# Fitting a nanobody to an Acinetobacter IclR-type domain

How can a binder cover exposed leucines when charged glutamates lie right beside them? Nonpolar side chains benefit from burial, while charges are costly to take out of water. That is the problem at this largely helical site on an HTH iclR-type domain-containing protein from Acinetobacter. All structures and effects on binding described here are computed, not measured.

Target sequence: MNPNQKSVSNQVLAVGRTIGVLKFAVNETKPFQVSDVAKSVNDVNSFTVLRYIKTLIELGYIEKTTCFKYQATSLAKELINVSH

Starting nanobody (VHH): QVQLVESGGGLVQVGGSLRLSCVVSGSIPSLGLMGWYRQAPGKRREMVADIAVLGLTLYAGSVKGRFTISRDNAKKTSYLQMNNVKPEDTGVYYCRLNTWGDYWGQGTQVTVSS

In silico complex, binder last:
């Protein structure tokens, strides 16, 4: 990955990646694992994906289920999928 | 370790108001999603309201416009303001904290009398 391709950009890549994880979570109908996210959104680094999931849990947008799986909270689904 | 303690339950007349409080005690690295749930006798526990760390809220349709959830992150506390209560609001009210674990209070009884 070439994160410095635009040297004058102030883009914070972690923001975009975290939004991608949230969008993945909201679109899932079943609980998912870190590996599901890594394959779909960012296939290279599961530890990085877990960091984003951790942040979303602490903000209240993802919740951990009973078996090392995760799902979007109803609140997160309302945030992303409120269409009018 | 982590404990959730509800207070403020009791008897309230139809159309009245009641304010529930839930204090999180113990060592916890972050707060996460806070919420209130309720269970009437013989029924399943149902969501009443959720509130995210930054204040976004979600309400059950049956309480929307009558109940208000709020939180004070510095005090590790959530509140449920119940206005214009109805007989169907009777039940045990549980506070919930979901962060890296799923934590529940022991519940506080709310009884709406006519």
């Amino acid at each position: 990955m070439n994160p410095n391709q635009k040297s004058v950009s102030n883009q914070v890549l972690a923001v975009g990646r975290t939004i991608g994880v949230l969008k993945f979570a909201v679109n899932e109908t079943k609980p998912f694992q870190v590996s599901d996210v890594a394959k779909s959104v960012n296939d290279v680094n599961s530890f990085t994906v877990l960091r984003y999931i951790k942040t979303l849990i602490e903000l209240g947008y993802i919740e951990k289920t009973t078996c090392f799986k995760y799902q979007a909270t109803s609140l997160a689904k309302e945030l992303i999928n409120v269409s009018h | 370790q982590v404990q959730l303690v509800e207070s403020g339950g009791g008897l309230v007349q139809v159309g009245g108001s009641l304010r529930l409080s839930c204090v999180v005690s113990g060592s916890i690295p972050s707060l996460g999603l806070m919420g209130w749930y309720r269970q009437a006798p013989g029924k399943r526990r149902e969501m009443v309201a959720d509130i995210a760390v930054l204040g976004l809220t979600l309400y059950a349709g049956s309480v929307k416009g009558r109940f208000t959830i709020s939180r004070d992150n510095a005090k590790k506390t959530s509140y449920l303001q119940m206005n214009n209560v109805k007989p169907e609001d009777t039940g045990v009210y549980y506070c919930r904290l979901n962060t890296w674990g799923d934590y529940w209070g022991q519940g506080t009884q709310v009884t709406v009398s006519s």

Numbering is sequential along each chain, with no antibody scheme. All three binding loops, CDR1 to CDR3, meet the target, and each candidate is made from the best design so far.

## 1. L31P

What does a proline in CDR1, L31P, do?

Prediction: Expected binding is about the same, so the starting design stays. The binder's Leu31 has no lasting contact, and proline only grazes the target's Glu58.

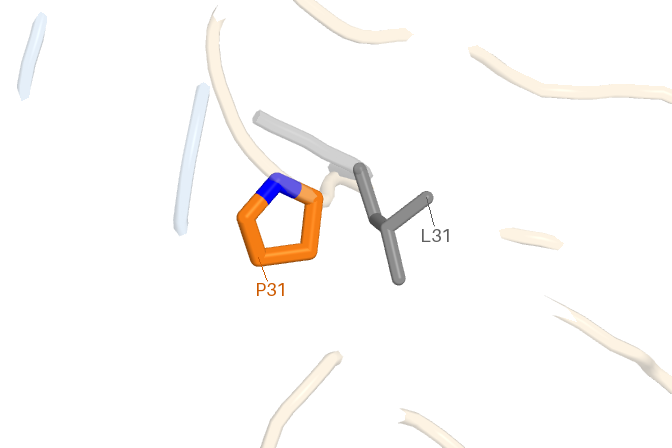
L31P, with no target residue near enough to draw; close-ups show old side chains in gray, new ones in orange and target residues in blue. In every panel, a dashed line is a polar contact in that particular model; the text goes by what most predictions agree on, which may be fewer bonds.

## 2. L56E

What happens when L56E puts a charge in CDR2?

Prediction: This candidate is expected to be a far stronger binder and is carried forward. Glutamate keeps leucine's packing against the target's Leu75 and Leu79, and adds packing and a hydrogen bond with Tyr61. The binder's Leu58 also reaches Leu75. Glutamate's nonpolar stem and polar tip probably suit this mixed patch.

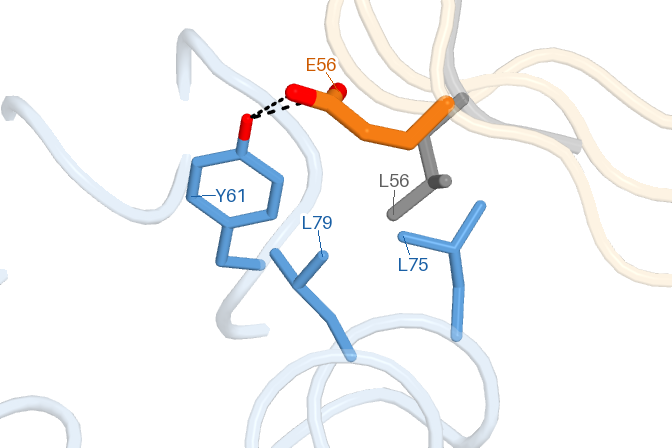
L56E beside target Tyr61, Leu75 and Leu79.

## 3. L31P and W100H

How does L31P fare alongside W100H in CDR3?

Prediction: A comparable binder is expected, and neither mutation is kept. Pro31 again brushes the target's Glu58. Histidine preserves tryptophan's packing against target Lys54 and Ile57 and its hydrogen bond to Glu58, and also rests on Glu58, so a smaller ring seems adequate.

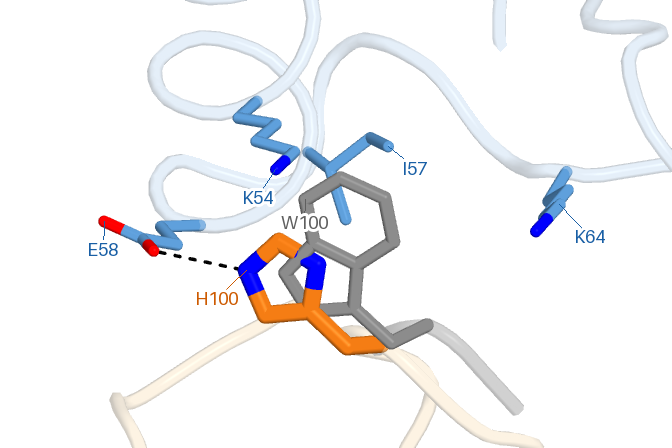
W100H with target Lys54, Ile57, Glu58 and Lys64.

## 4. V53A and E56L

What follows from V53A and the reversal E56L, both in CDR2?

Prediction: Expect a far weaker binder; both are dropped. Alanine retains valine's packing and backbone hydrogen bond with the target's Leu59. However, Leu56 gives up target Tyr61, and the binder's Trp100 loses its hydrogen bond to Glu58. Given candidate 2, the reversal is the likelier cause.

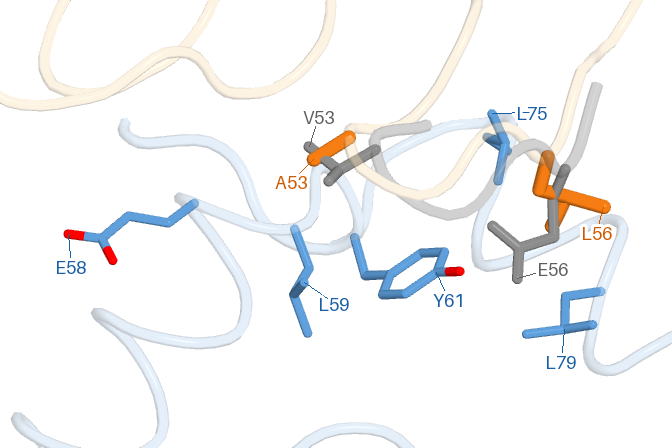
V53A and E56L with target Leu59, Tyr61, Leu75 and Leu79.

## 5. L33M and R96E

What if L33M in CDR1 accompanies R96E in CDR3?

Prediction: The pair is expected to make a much weaker binder and is discarded. Beforehand, Leu33 lies against target Gly60 and Thr73, and Arg96 forms a salt bridge with Glu63. The candidate cannot be placed reliably. Repulsion between Glu96 and the target's Glu63 is plausible, but methionine may also contribute.

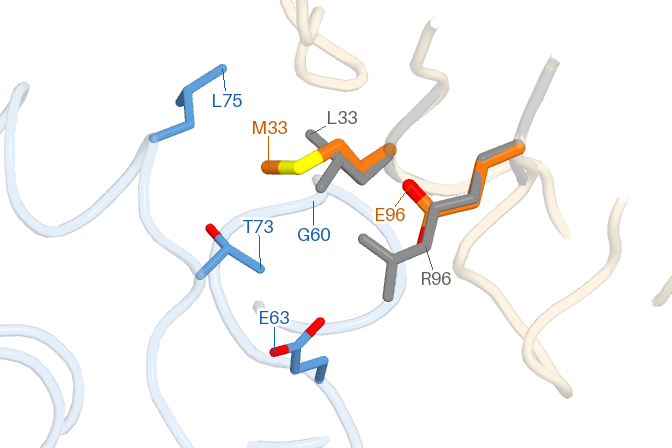
L33M and R96E laid onto the earlier pose, with target Gly60, Glu63, Thr73 and Leu75.

## 6. V53L and N98R

How do V53L in CDR2 and N98R in CDR3 affect binding?

Prediction: A stronger binder is expected, and this becomes the best design so far. Leu53 keeps valine's contacts with target Leu59. Where Asn98 skims target Ile57 and Glu63, Arg98 takes over the Glu63 salt bridge from Arg96. The binder's Ala52 loses its packing on Tyr61. Position 98 may offer a better approach to the acid, though neither mutation is tested alone.

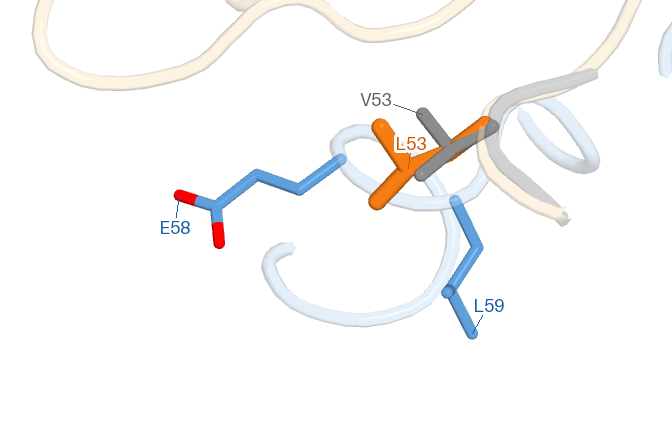
V53L near target Glu58 and Leu59.

## 7. G32L and T99G

What if CDR1 loses a glycine through G32L while CDR3 gains one through T99G?

Prediction: Expected binding is far weaker, so neither stays. Slight contacts become closer ones: Leu32 meets target Ile57 and Glu58, and Gly99 makes a backbone hydrogen bond with Lys64. The binder's Glu56 gains Leu75, but its Ser30, Leu33 and Ala52 lose packing on Glu58, Gly60 and Leu75, respectively. The loops may be shifting out of place.

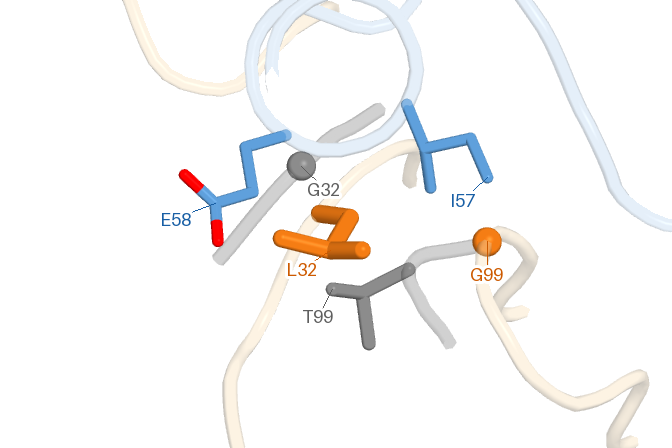
G32L and T99G with target Ile57 and Glu58.

## 8. L53I and T99F

What comes of combining L53I in CDR2 with T99F in CDR3?

Prediction: This is expected to be a weaker binder and is set aside. Ile53 still touches target Leu59 but lacks the backbone hydrogen bond, perhaps because the loop shifts; branching alone is a poor explanation, since valine makes that bond. Thr99 grazes target Ile57, whereas Phe99 rests on Glu58. The binder's Ser30 loses Glu58, and its Glu56 gains Leu75.

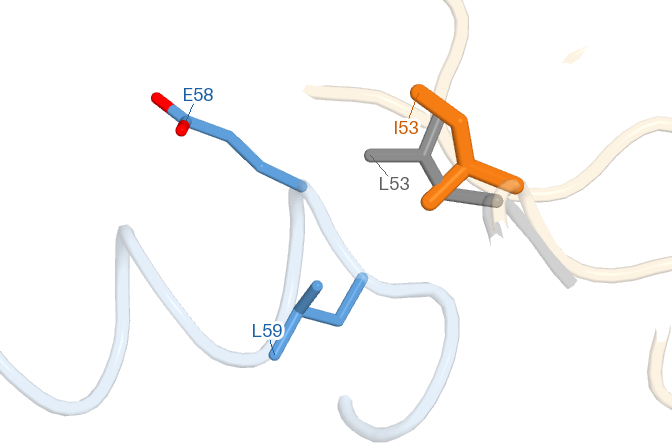
L53I beside target Glu58 and Leu59.

## 9. L58K and W100L

How does the site respond to L58K in CDR2 with W100L in CDR3?

Prediction: The expected result is a weaker binder, which is not retained. Lys58 keeps leucine's packing on target Ser74, Leu75 and Glu78 and adds a salt bridge to Glu78. Trp100 spans target Lys54, Ile57, Lys64 and Tyr70, but leucine reaches only Lys54 and Glu58. Losing the ring may outweigh the new charge pair.

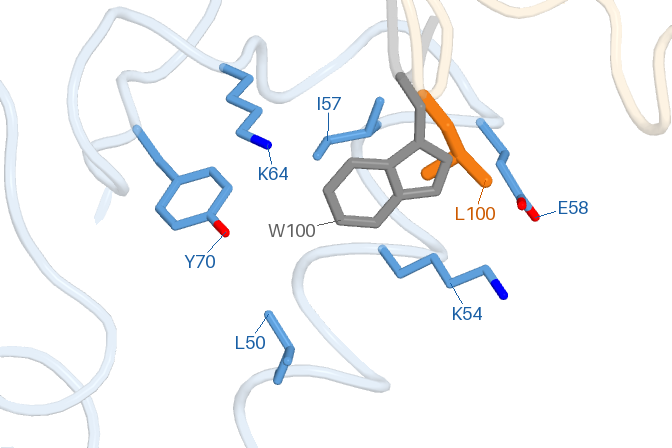
W100L with target Lys54, Ile57, Glu58, Lys64 and Tyr70.

## 10. S30G and I51F

What do S30G in CDR1 and I51F in CDR2 do together?

Prediction: They are expected to give a far weaker binder and are left behind. Ser30 originally rests on target Glu58, and Ile51 hardly reaches Leu75. No dependable binding arrangement emerges for the candidate, so contacts cannot explain the loss.

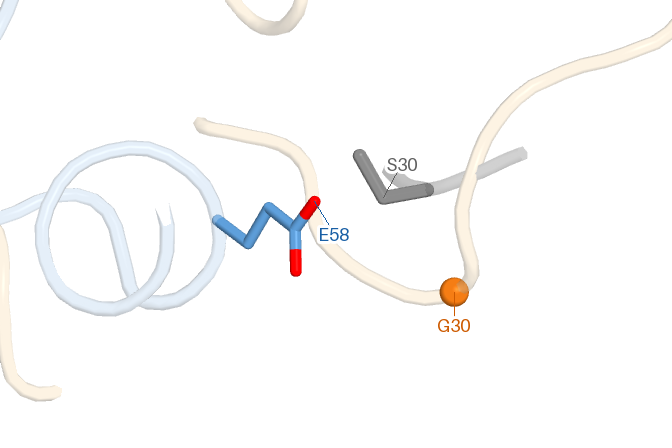
S30G laid onto the earlier pose, near target Glu58.

## 11. S30R and L31P

What happens when S30R joins L31P in CDR1?

Prediction: This candidate is expected to be a stronger binder, and both mutations carry forward. Arg30 keeps serine's packing on target Glu58 and adds a salt bridge. Position 31, previously without steady contact, now lies against Glu58 too, as does the binder's Trp100. Since L31P alone changes little, arginine probably drives the gain, possibly with proline's help.

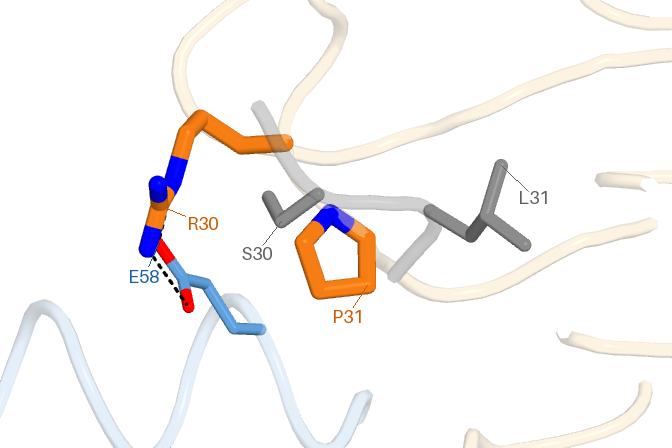
S30R and L31P beside target Glu58.

## 12. L53P and T99P

What is the effect of prolines in CDR2 and CDR3, L53P and T99P?

Prediction: A much weaker binder is expected; neither is adopted. Pro53 still touches target Leu59, but the backbone hydrogen bond disappears, plausibly because proline has no amide hydrogen. Pro99 sits closer against target Ile57 than threonine does. Meanwhile, the binder's Arg30 and Pro31 lose packing on Glu58, and its Leu33 leaves Gly60.

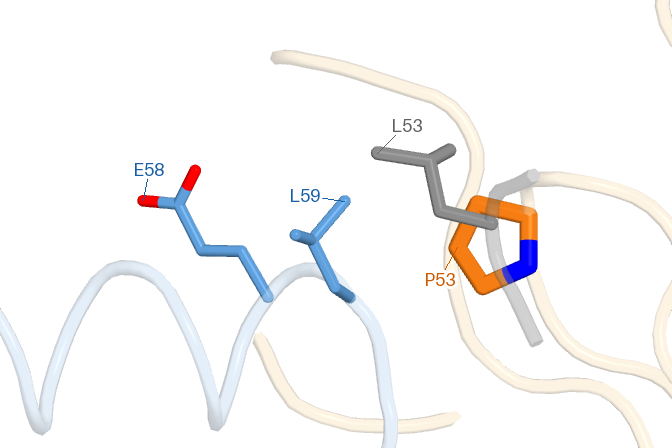
L53P with target Glu58 and Leu59.

## 13. G32Q and A52I

What if G32Q in CDR1 and A52I in CDR2 enlarge two small residues?

Prediction: Expected binding falls sharply, and the pair is dropped. Gly32 only skims target Ile57 and Glu58, and Ala52 rests on Leu75. Their replacements yield no trustworthy placement, so crowding at either position is only a guess.

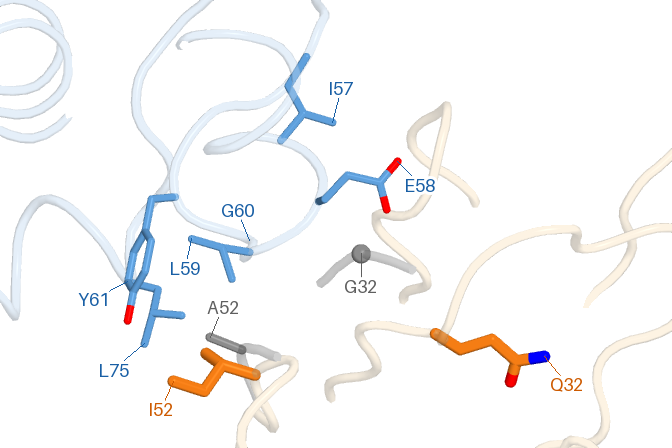
G32Q and A52I with target Ile57 through Tyr61 and Leu75.

## 14. R98K

Does it matter which positive side chain CDR3 carries, as tested by R98K?

Prediction: Binding is expected to be essentially unchanged, so arginine stays. Lysine loses arginine's packing on target Glu63 but keeps the salt bridge, suggesting that charge matters most.

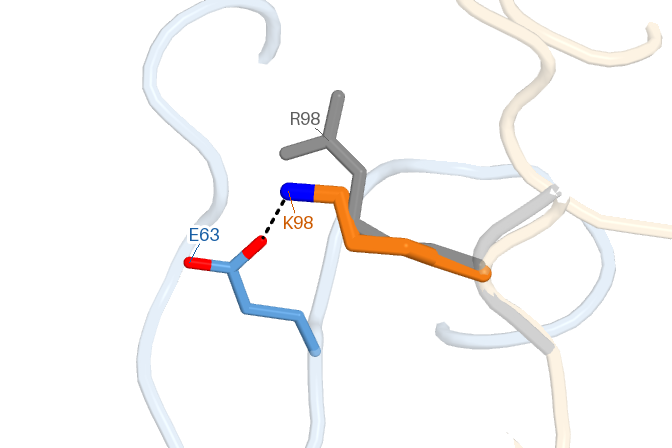
R98K beside target Glu63.

## 15. A52L

What does A52L in CDR2 do by itself?

Prediction: It is expected to produce a far weaker binder, and alanine remains. Leucine adds target Gly60 and Tyr61 to alanine's contact with Leu75. Yet the binder's Glu56 loses packing on Tyr61 and Leu79, and its Trp100 loses the hydrogen bond to Glu58. The extra bulk probably wedges the surfaces apart.

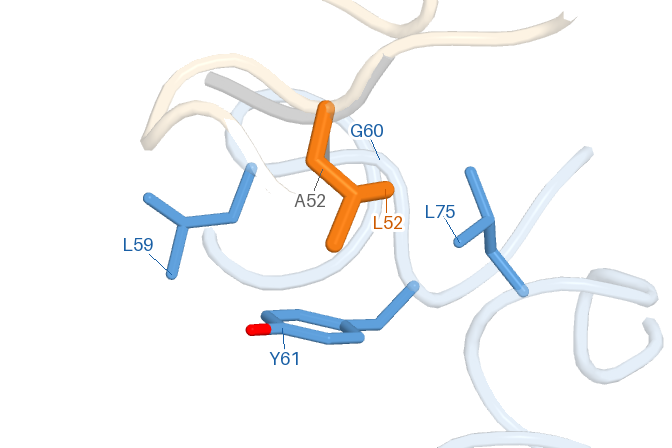
A52L with target Leu59, Gly60, Tyr61 and Leu75.

## 16. L54Y

How does an aromatic ring in CDR2, from L54Y, compare?

Prediction: A similar binder is expected, so leucine is retained. Both side chains lie against target Leu59. Tyrosine finds no new partner, and the binder's Glu56 loses packing on Tyr61 at little apparent cost.

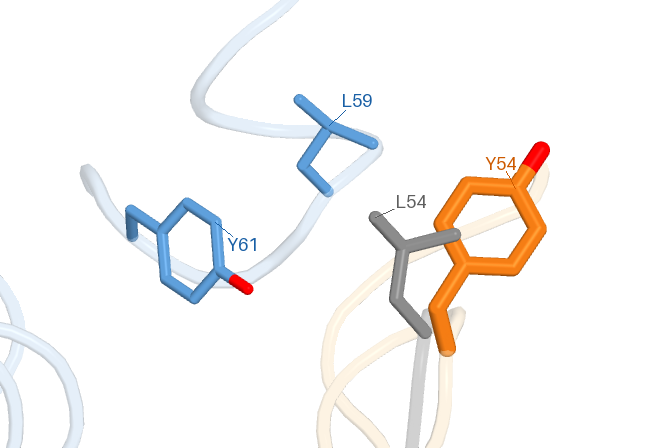
L54Y near target Leu59 and Tyr61.

## What this target wants from a binder

Candidate 11 is the best overall. It carries S30R, L31P, V53L, L56E and N98R, has a confidently modelled interface and is expected to be a far stronger binder than the start.

Final sequence: QVQLVESGGGLVQVGGSLRLSCVVSGSIPRPGLMGWYRQAPGKRREMVADIALLGETLYAGSVKGRFTISRDNAKKTSYLQMNNVKPEDTGVYYCRLRTWGDYWGQGTQVTVSS

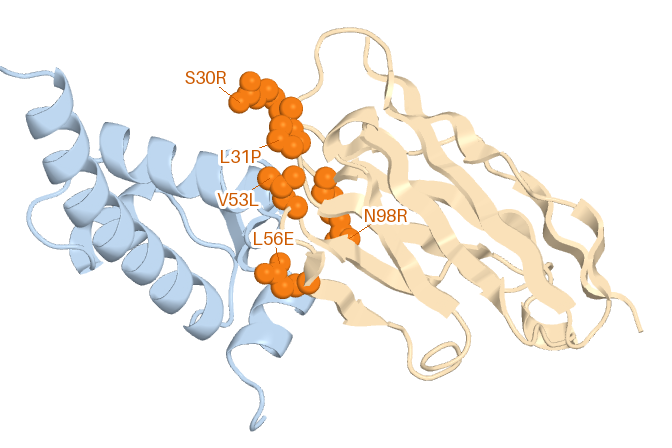
The final complex, with the target pale blue, the binder pale orange and side chains that differ from the start as orange spheres.

The predictions favor nonpolar packing supported by matched polar partners. The clearest gain is the binder's Glu56, hydrogen bonding to target Tyr61. Positive side chains appear to suit the target's acids: arginine at 30, next to Pro31, for Glu58, and arginine or lysine at 98 for Glu63.

Binder leucines at 33, 53, 54 and 58 supply packing, with the backbone of 53 bonded to target Leu59. Position 52 favors a small residue, and position 100 accepts tryptophan or histidine.

The predictions argue against bulk at 52. Less certainly, because the mutations come in pairs, they also disfavor enlarging Gly32, an acid at 96, proline or isoleucine at 53, and leucine at 100.